Biochemist: The target is a DUF4258 domain-containing protein from Polaribacter.

Target sequence: MLIKRIGYYLVGLSIGSVAVYFFWQKKDASFDYGMDARTLKTIRIRKRLFSEEAKIAMEKYNIDTLKISTILYTGDVDFGKGNPRQKPCAEYYVTGKKELENVNLIIKRCDSTATIEKVIVD

Starting nanobody, numbered sequentially rather than by an antibody scheme: QVQLQESGGGLVQAGGSLRLSCKASGIILSNYVNTWYRQAPGKERELVALIKPSGSTSTVDSVKGRFTISRDNVQNTVYLEMNNLKPEDTAVYYCNAYDQLTKTEYWGQGTQVTVSS

Backbone model:
Amino acid sequence: MLIKRIGYYLVGLSIGSVAVYFFWQKKDASFDYGMDARTLKTIRIRKRLFSEEAKIAMEKYNIDTLKISTILYTGDVDFGKGNPRQKPCAEYYVTGKKELENVNLIIKRCDSTATIEKVIVD
Amino acid sequence: QVQLQESGGGLVQAGGSLRLSCKASGIILSNYVNTWYRQAPGKERELVALIKPSGSTSTVDSVKGRFTISRDNVQNTVYLEMNNLKPEDTAVYYCNAYDQLTKTEYWGQGTQVTVSS
Repeated sequence: MLIKRIGYYLVGLSIGSVAVYFFWQKKDASFDYGMDARTLKTIRIRKRLFSEEAKIAMEKYNIDTLKISTILYTGDVDFGKGNPRQKPCAEYYVTGKKELENVNLIIKRCDSTATIEKVIVD
Repeated sequence: QVQLQESGGGLVQAGGSLRLSCKASGIILSNYVNTWYRQAPGKERELVALIKPSGSTSTVDSVKGRFTISRDNVQNTVYLEMNNLKPEDTAVYYCNAYDQLTKTEYWGQGTQVTVSS
């Protein structure tokens, strides 16, 4: 009977630990996603422009404006890349998710405009 | 084996002209999106011009009106005709072939273009 009770405690501890780890990971992902979403919203609300280099890369890799918009809604901002504090216009590096995970954007955000400067496909 | 071989680079004075060639073996270039890139020392590689299987072309603004991309399907060769060259055009120029269906991509080794003032 003691071995069974110890087994139940160990199973409970294991399940609890997995749940805490999963929640902690999900909270960290949710926090990062929230910061990314705020930055991406500032980009989305601006007049959207495309550089000629970006347009040609989109043409080459068959990336339409719907895919660009999807990245700007659900993508990942890598704050370690780009120049987020650059003035007068910030520069952001944004990576797509899921089927767009190989698509990266370099975006110049100014007061009234957001320009997709480069589209990089890995 | 697939190979893209660039040629036609060299030293030229500002205002001069060069024609780059990219001859392919192992693939048929007209089935690919063909792109010229360039990379100046200490700078990132940049897209210059593109020609689609359809023959439709696109060129970046910095070289529009001066550079023309074309393809000879019989010779299996893509060209970049460069006119009114400027010192800022100095770079290694790379030929690229991309299959939009299979996502297969091939690169040449590059050819040096140097424009002196």

Structural biologist: All the structures and outcomes here are model predictions, untested by experiment.

Biochemist: Characterise the binding outcome of L50P, in the nanobody's CDR2.

Structural biologist: Essentially unchanged predicted binding, so the starting design stays the running best. Leucine packs against target I56 and K60, while proline keeps only I56. Elsewhere, binder T35 gains a hydrogen bond to K60, E105 gains packing against target Y61, and S58 loses its hydrogen bond to target E59. These shifts may roughly cancel.

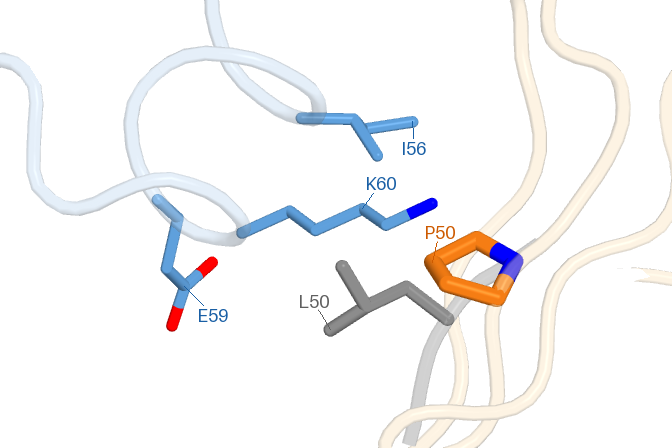
L50P beside target I56, E59 and K60, with the old side chain gray, the new one orange and target residues blue. In every panel, a dashed line is a polar contact in that particular model; the discussion ignores those that don't recur across predictions.

Biochemist: How does L50Q bind compared with the running best?

Structural biologist: Far more weakly, by prediction, with no reliable pose. Glutamine puts a polar amide where leucine meets target I56 and K60, which suggests this spot prefers a nonpolar side chain.

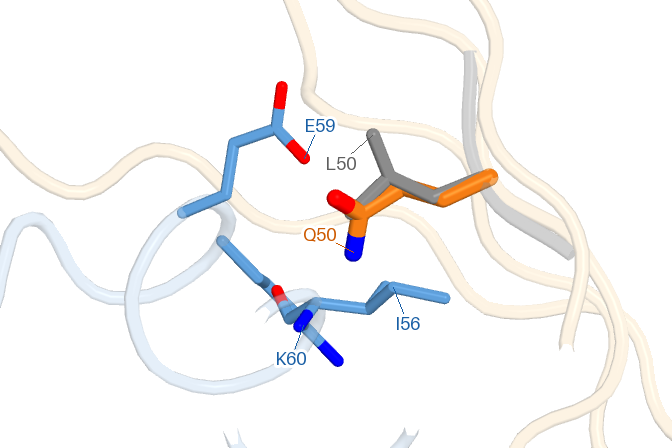
L50Q laid onto the earlier design's pose, near target I56, E59 and K60.

Biochemist: Would Y98I, in CDR3, hurt the binder's grip?

Structural biologist: Yes, it is predicted to weaken it severely. Tyrosine lies against target K60 and Y61, and the mutant has no dependable placement. A short, branched isoleucine probably cannot replace the ring's broad surface.

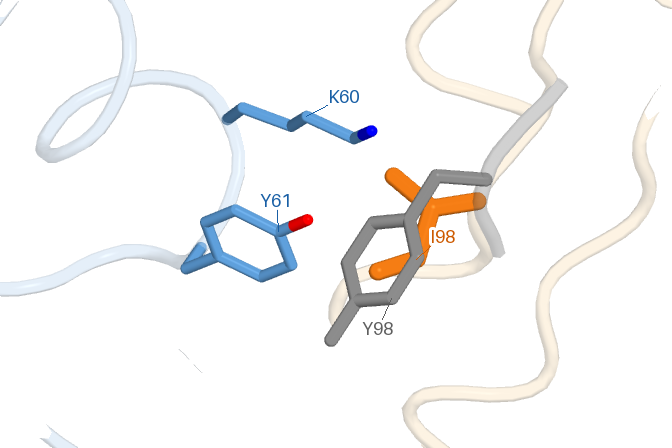
Y98I with target K60 and Y61.

Biochemist: What is the outcome of Y98L/Q100R, both in CDR3?

Structural biologist: Impaired predicted binding, though the pose survives. Leucine still packs against target K60 and Y61. Arginine keeps glutamine's hydrogen bonds to the backbone of target E59 and K60 and also reaches N62, while binder V60 picks up target I56. These contacts don't explain the decline, and neither mutation can be singled out.

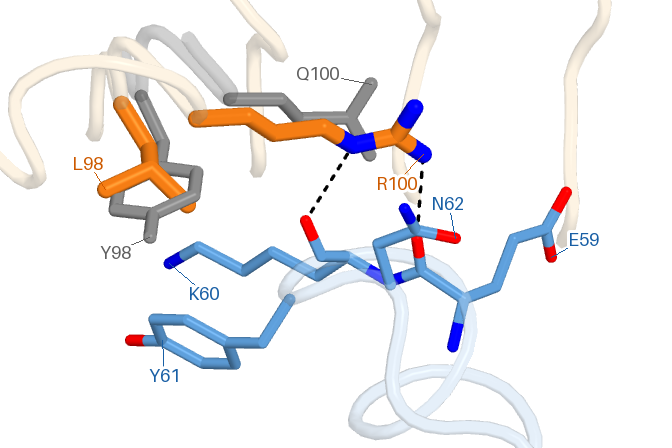
Y98L/Q100R with target E59, K60, Y61 and N62.

Biochemist: Describe how V33N, in CDR1, compares with the running best.

Structural biologist: It is predicted to bind more tightly and becomes the running best. Valine only packs against target K60; asparagine keeps that contact and hydrogen-bonds to the lysine's backbone. Binder T35 also gains packing and a hydrogen bond with K60, and the backbone of binder R45 bonds to target K118. The small amide plausibly helps organise polar partners around K60.

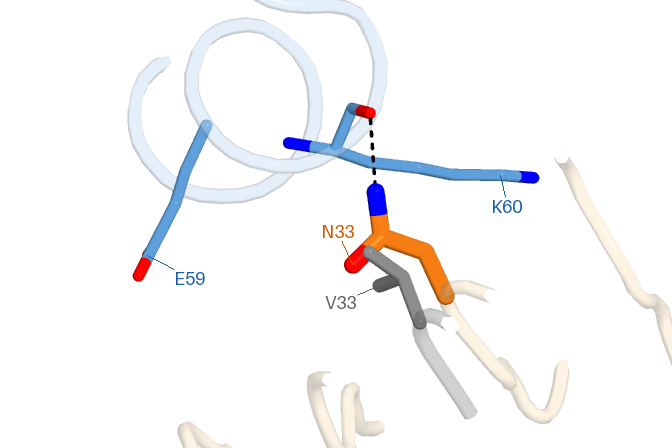
V33N with target E59 and K60.

Biochemist: With N33 carried forward, would L50I/Q100G loosen the grip?

Structural biologist: Yes, greatly, in the prediction, and no convincing pose remains. Binder L50 now packs against target I56, E59 and K60, and isoleucine branches differently. Glycine removes the side chain that bonds to the backbone of E59 and K60 and touches N62. Either change could be responsible.

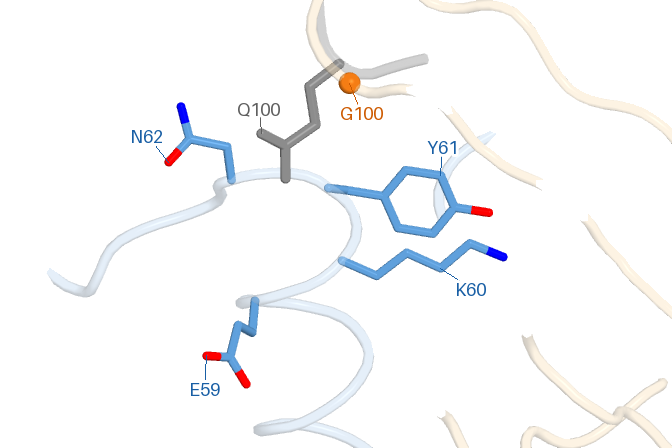
Q100G with target E59, K60, Y61 and N62.

Biochemist: Characterise S58Y/Q100E, in CDR2 and CDR3.

Structural biologist: Severely impaired predicted binding, without a trustworthy pose. Tyrosine adds bulk where serine sits against target I56. Glutamate, unlike glutamine, cannot donate side-chain hydrogen bonds to backbone carbonyls, and it brings negative charge near target E59. Both are plausible causes.

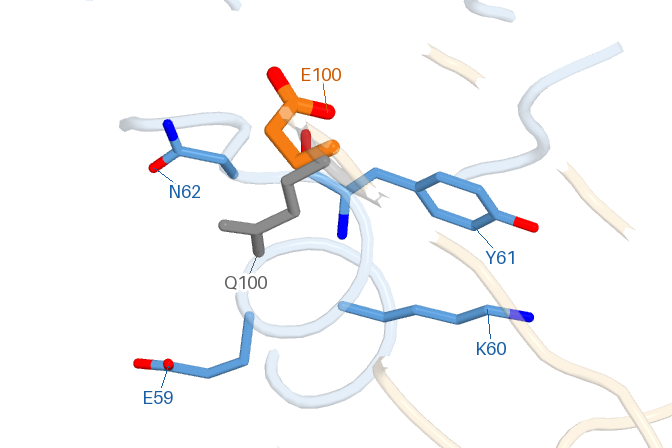
Q100E with target E59, K60, Y61 and N62.

Biochemist: How does N33P/T104A compare with the running best?

Structural biologist: It is expected to bind far more weakly, and its placement is uncertain. Proline removes the amide that bonds to target K60 and constrains the CDR1 backbone. Binder T104, in CDR3, has no lasting target contact, so I suspect the proline, though this pair cannot prove it.

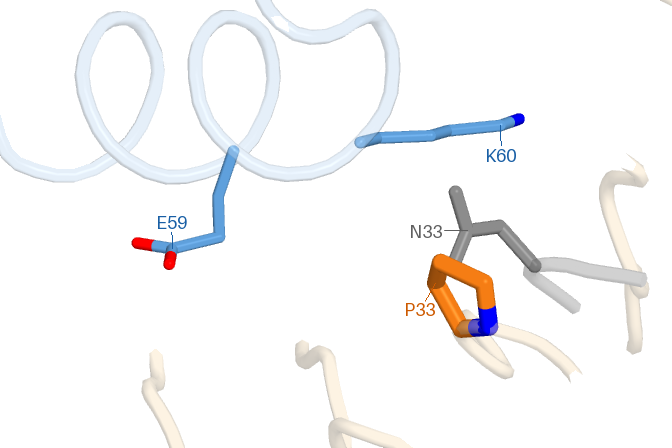
N33P with target E59 and K60.

Biochemist: Would K52Y/T59L, both in CDR2, hurt binding?

Structural biologist: Yes, the predicted loss is large, with no settled pose. Binder K52 packs and forms a salt bridge with target E59, and tyrosine gives up that charge pairing. Binder T59 only grazes target E52 and I56. The lost bridge is the likelier cause, but leucine may contribute.

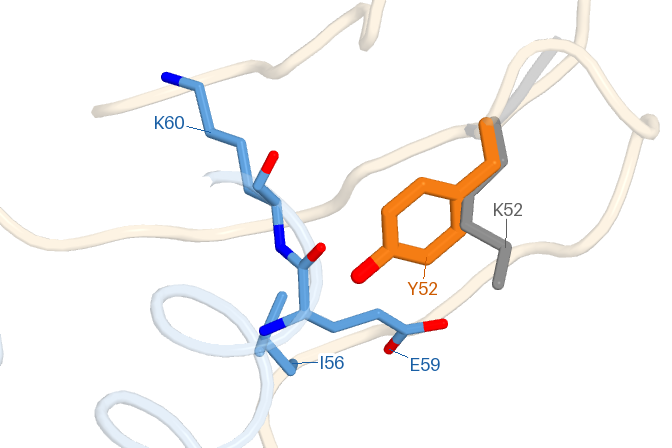
K52Y laid onto the earlier design's pose, near target I56, E59 and K60.

Biochemist: What is the outcome of L50F/Y98L?

Structural biologist: Greatly impaired predicted binding, with no credible pose. The side chain against target I56, E59 and K60 grows, while the one against K60 and Y61 shrinks. Leucine at 98 allowed a pose in Y98L/Q100R, which casts suspicion on the phenylalanine.

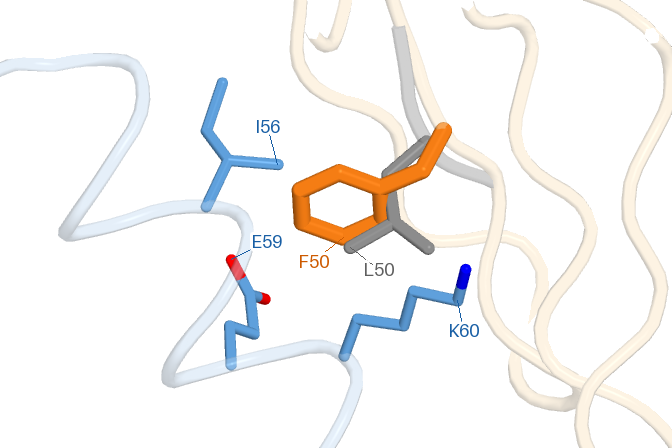
L50F laid onto the earlier design's pose, near target I56, E59 and K60.

Biochemist: Describe how Y98S binds relative to the running best.

Structural biologist: Far more weakly, the model predicts, and it cannot be placed reliably. Serine keeps a hydroxyl but drops the ring that covers target K60 and Y61, so the packing surface seems to be what matters.

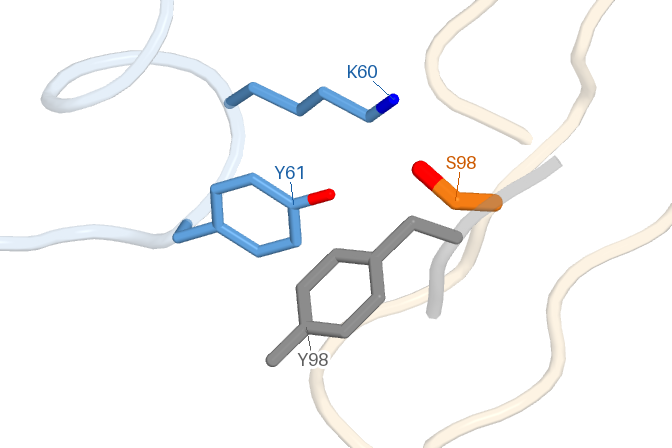
Y98S with target K60 and Y61.

Biochemist: Would L50F alone hurt the grip?

Structural biologist: Yes, it is predicted to weaken it drastically, leaving no firm pose. So this mutation can do the damage without Y98L. The space by target I56, E59 and K60 probably fits leucine but not a rigid aromatic ring, making nonpolar character alone insufficient.

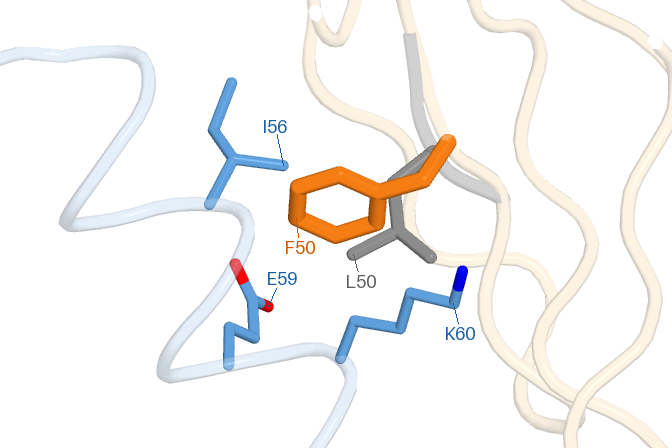
L50F laid onto the earlier design's pose, near target I56, E59 and K60.

Biochemist: Characterise the outcome of N33P/S58Y.

Structural biologist: Sharply impaired predicted binding, although a pose remains. Tyrosine keeps serine's contact with target I56 and adds E59, but proline scarcely reaches K60, where asparagine packs and hydrogen-bonds. Binder T35 loses its bond to K60, and the backbones of binder R45 and L47 lose theirs to target K118 and E53. The extra packing apparently cannot offset these losses, whichever mutation causes them.

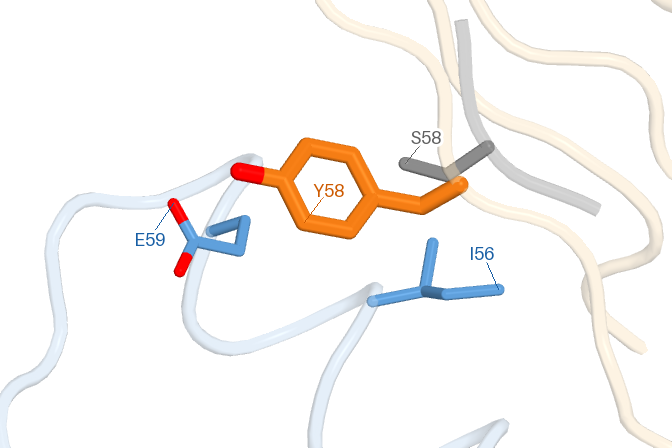
S58Y with target I56 and E59.

Biochemist: How does N33V/Y98V compare with the running best?

Structural biologist: Its predicted binding is far weaker, with no clear pose. Reverting to valine at 33 removes the amide's bond to target K60, and valine at 98 offers little surface for K60 and Y61. The starting design holds a pose with V33, so Y98V is probably the larger problem.

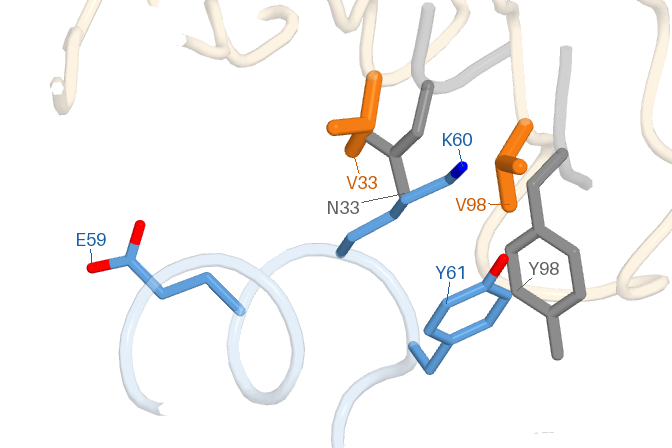
N33V/Y98V with target E59, K60 and Y61.

Biochemist: Would L29F/S58R, in CDR1 and CDR2, hurt the grip?

Structural biologist: No, it is predicted to improve it, and this becomes the running best. Arginine keeps serine's packing against target I56, adds packing against E59, and forms salt bridges with both E52 and E59. That outweighs, apparently, the loss of binder N33's bond to K60 and L50's contact with E59. Neither residue at 29 steadily touches the target, so charge pairing is the likely explanation, though S58R is not isolated.

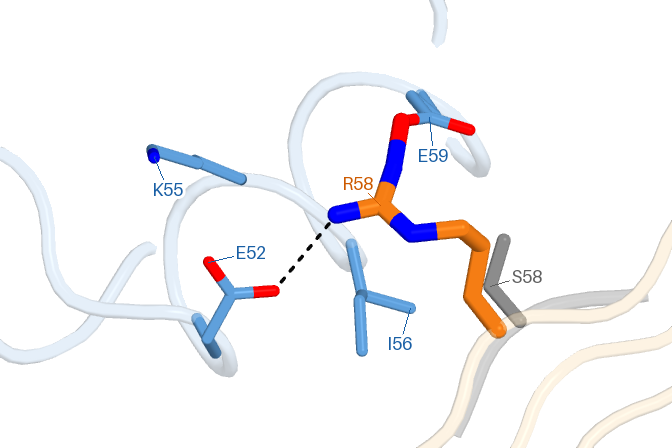
S58R with target E52, K55, I56 and E59.

Biochemist: With those two carried forward, what is the outcome of L50S/R58L?

Structural biologist: Heavily impaired predicted binding, and no pose to rely on. Serine strips away leucine's nonpolar contact with target I56, while leucine at 58 cannot form arginine's salt bridges to E52 and E59. Both losses may matter.

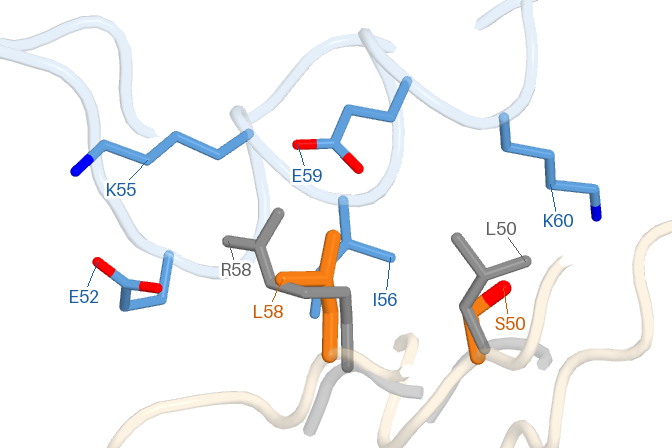
L50S/R58L with target E52, K55, I56, E59 and K60.

Biochemist: Describe how I28L/D99S, in CDR1 and CDR3, compares with the running best.

Structural biologist: It is predicted to bind more tightly and takes over as the running best. Neither position makes steady target contact before or after, and binder Q100 loses its packing against target K60, so the contacts don't explain the gain. Altered loop shape or one fewer negative charge might help, but that is conjecture.

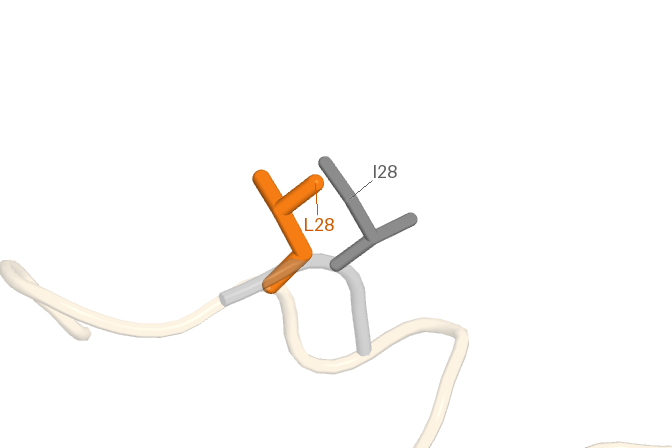
I28L, with no target residue close enough to be drawn.

Biochemist: On that background, would T35R/T59S weaken the grip?

Structural biologist: Yes, severely, by prediction, with no well-defined pose. Binder T35, in CDR1, packs against target K60 and hydrogen-bonds to it, so arginine would crowd a bulky positive group against that lysine. Binder T59 only brushes target E52 and I56, making T35R the likelier cause.

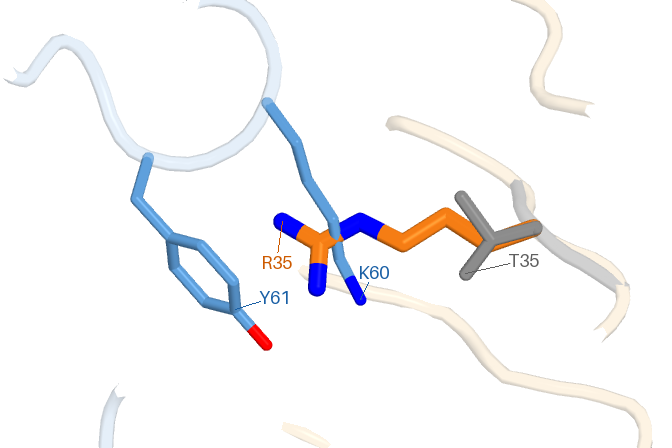
T35R laid onto the earlier design's pose, near target K60 and Y61.

Biochemist: Characterise the outcome of N33L/E105L.

Structural biologist: Greatly impaired predicted binding. Position 33 only skims target K60 with either side chain. Binder E105, in CDR3, forms a salt bridge with K60 and both hydrogen-bonds to and packs against Y61, whereas leucine merely grazes Y61. Losing the glutamate probably dominates, though it is not changed alone.

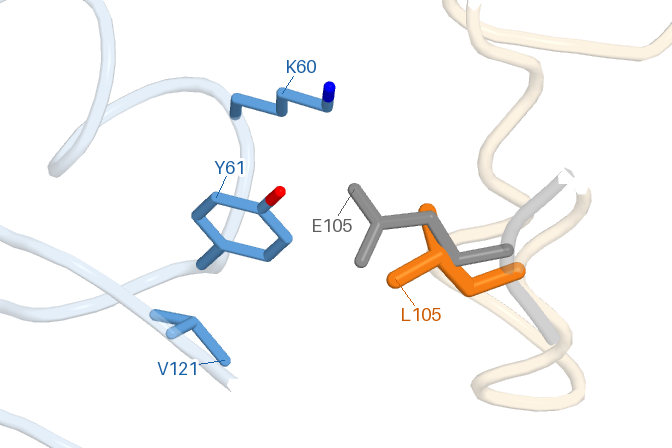
E105L with target K60, Y61 and V121.

Biochemist: Which design is best overall?

Structural biologist: The one carrying I28L/L29F/V33N/S58R/D99S. It is predicted to bind far better than the start, with a confidently modelled interface.

Final sequence: QVQLQESGGGLVQAGGSLRLSCKASGILFSNYNNTWYRQAPGKERELVALIKPSGSTRTVDSVKGRFTISRDNVQNTVYLEMNNLKPEDTAVYYCNAYSQLTKTEYWGQGTQVTVSS

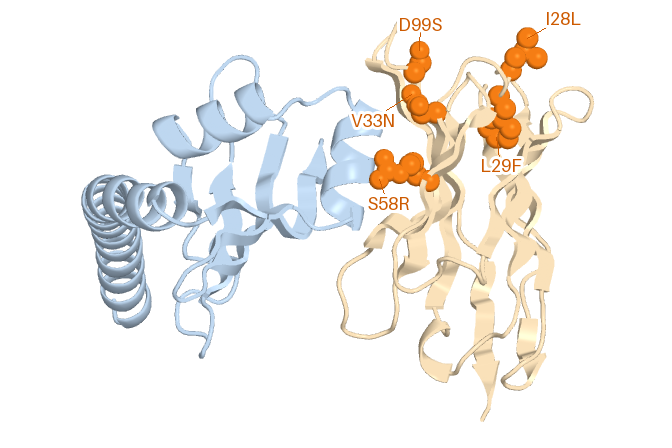
The final complex, with the target pale blue, the binder pale orange and side chains that differ from the start as orange spheres.

Biochemist: What does this target want from a binder?

Structural biologist: The predictions favor a binder that embraces the helix running from target E52 to Y61, centred on K60. That lysine takes hydrogen bonds from binder T35, Y37 and N96 and a salt bridge from E105. Binder Y98 supplies a broad ring against K60 and Y61, and Q100 bonds to the helix backbone. Asparagine is favored over valine at 33, although its direct bond does not persist.

Target I56 suits compact nonpolar partners, here binder L47 and L50, with proline tolerated at 50. The acidic target E59 and E52 suit positive side chains: binder K52 pairs with the first and R58 with both. At the edge, binder E44 and the R45 backbone hold target K118.

The predictions argue against glutamine or phenylalanine at 50 and against isoleucine or serine at 98. Less certainly, since the evidence comes from paired mutations, they disfavor proline at 33, arginine at 35, glycine or glutamate at 100, and removing the charges at 52, 58 or 105.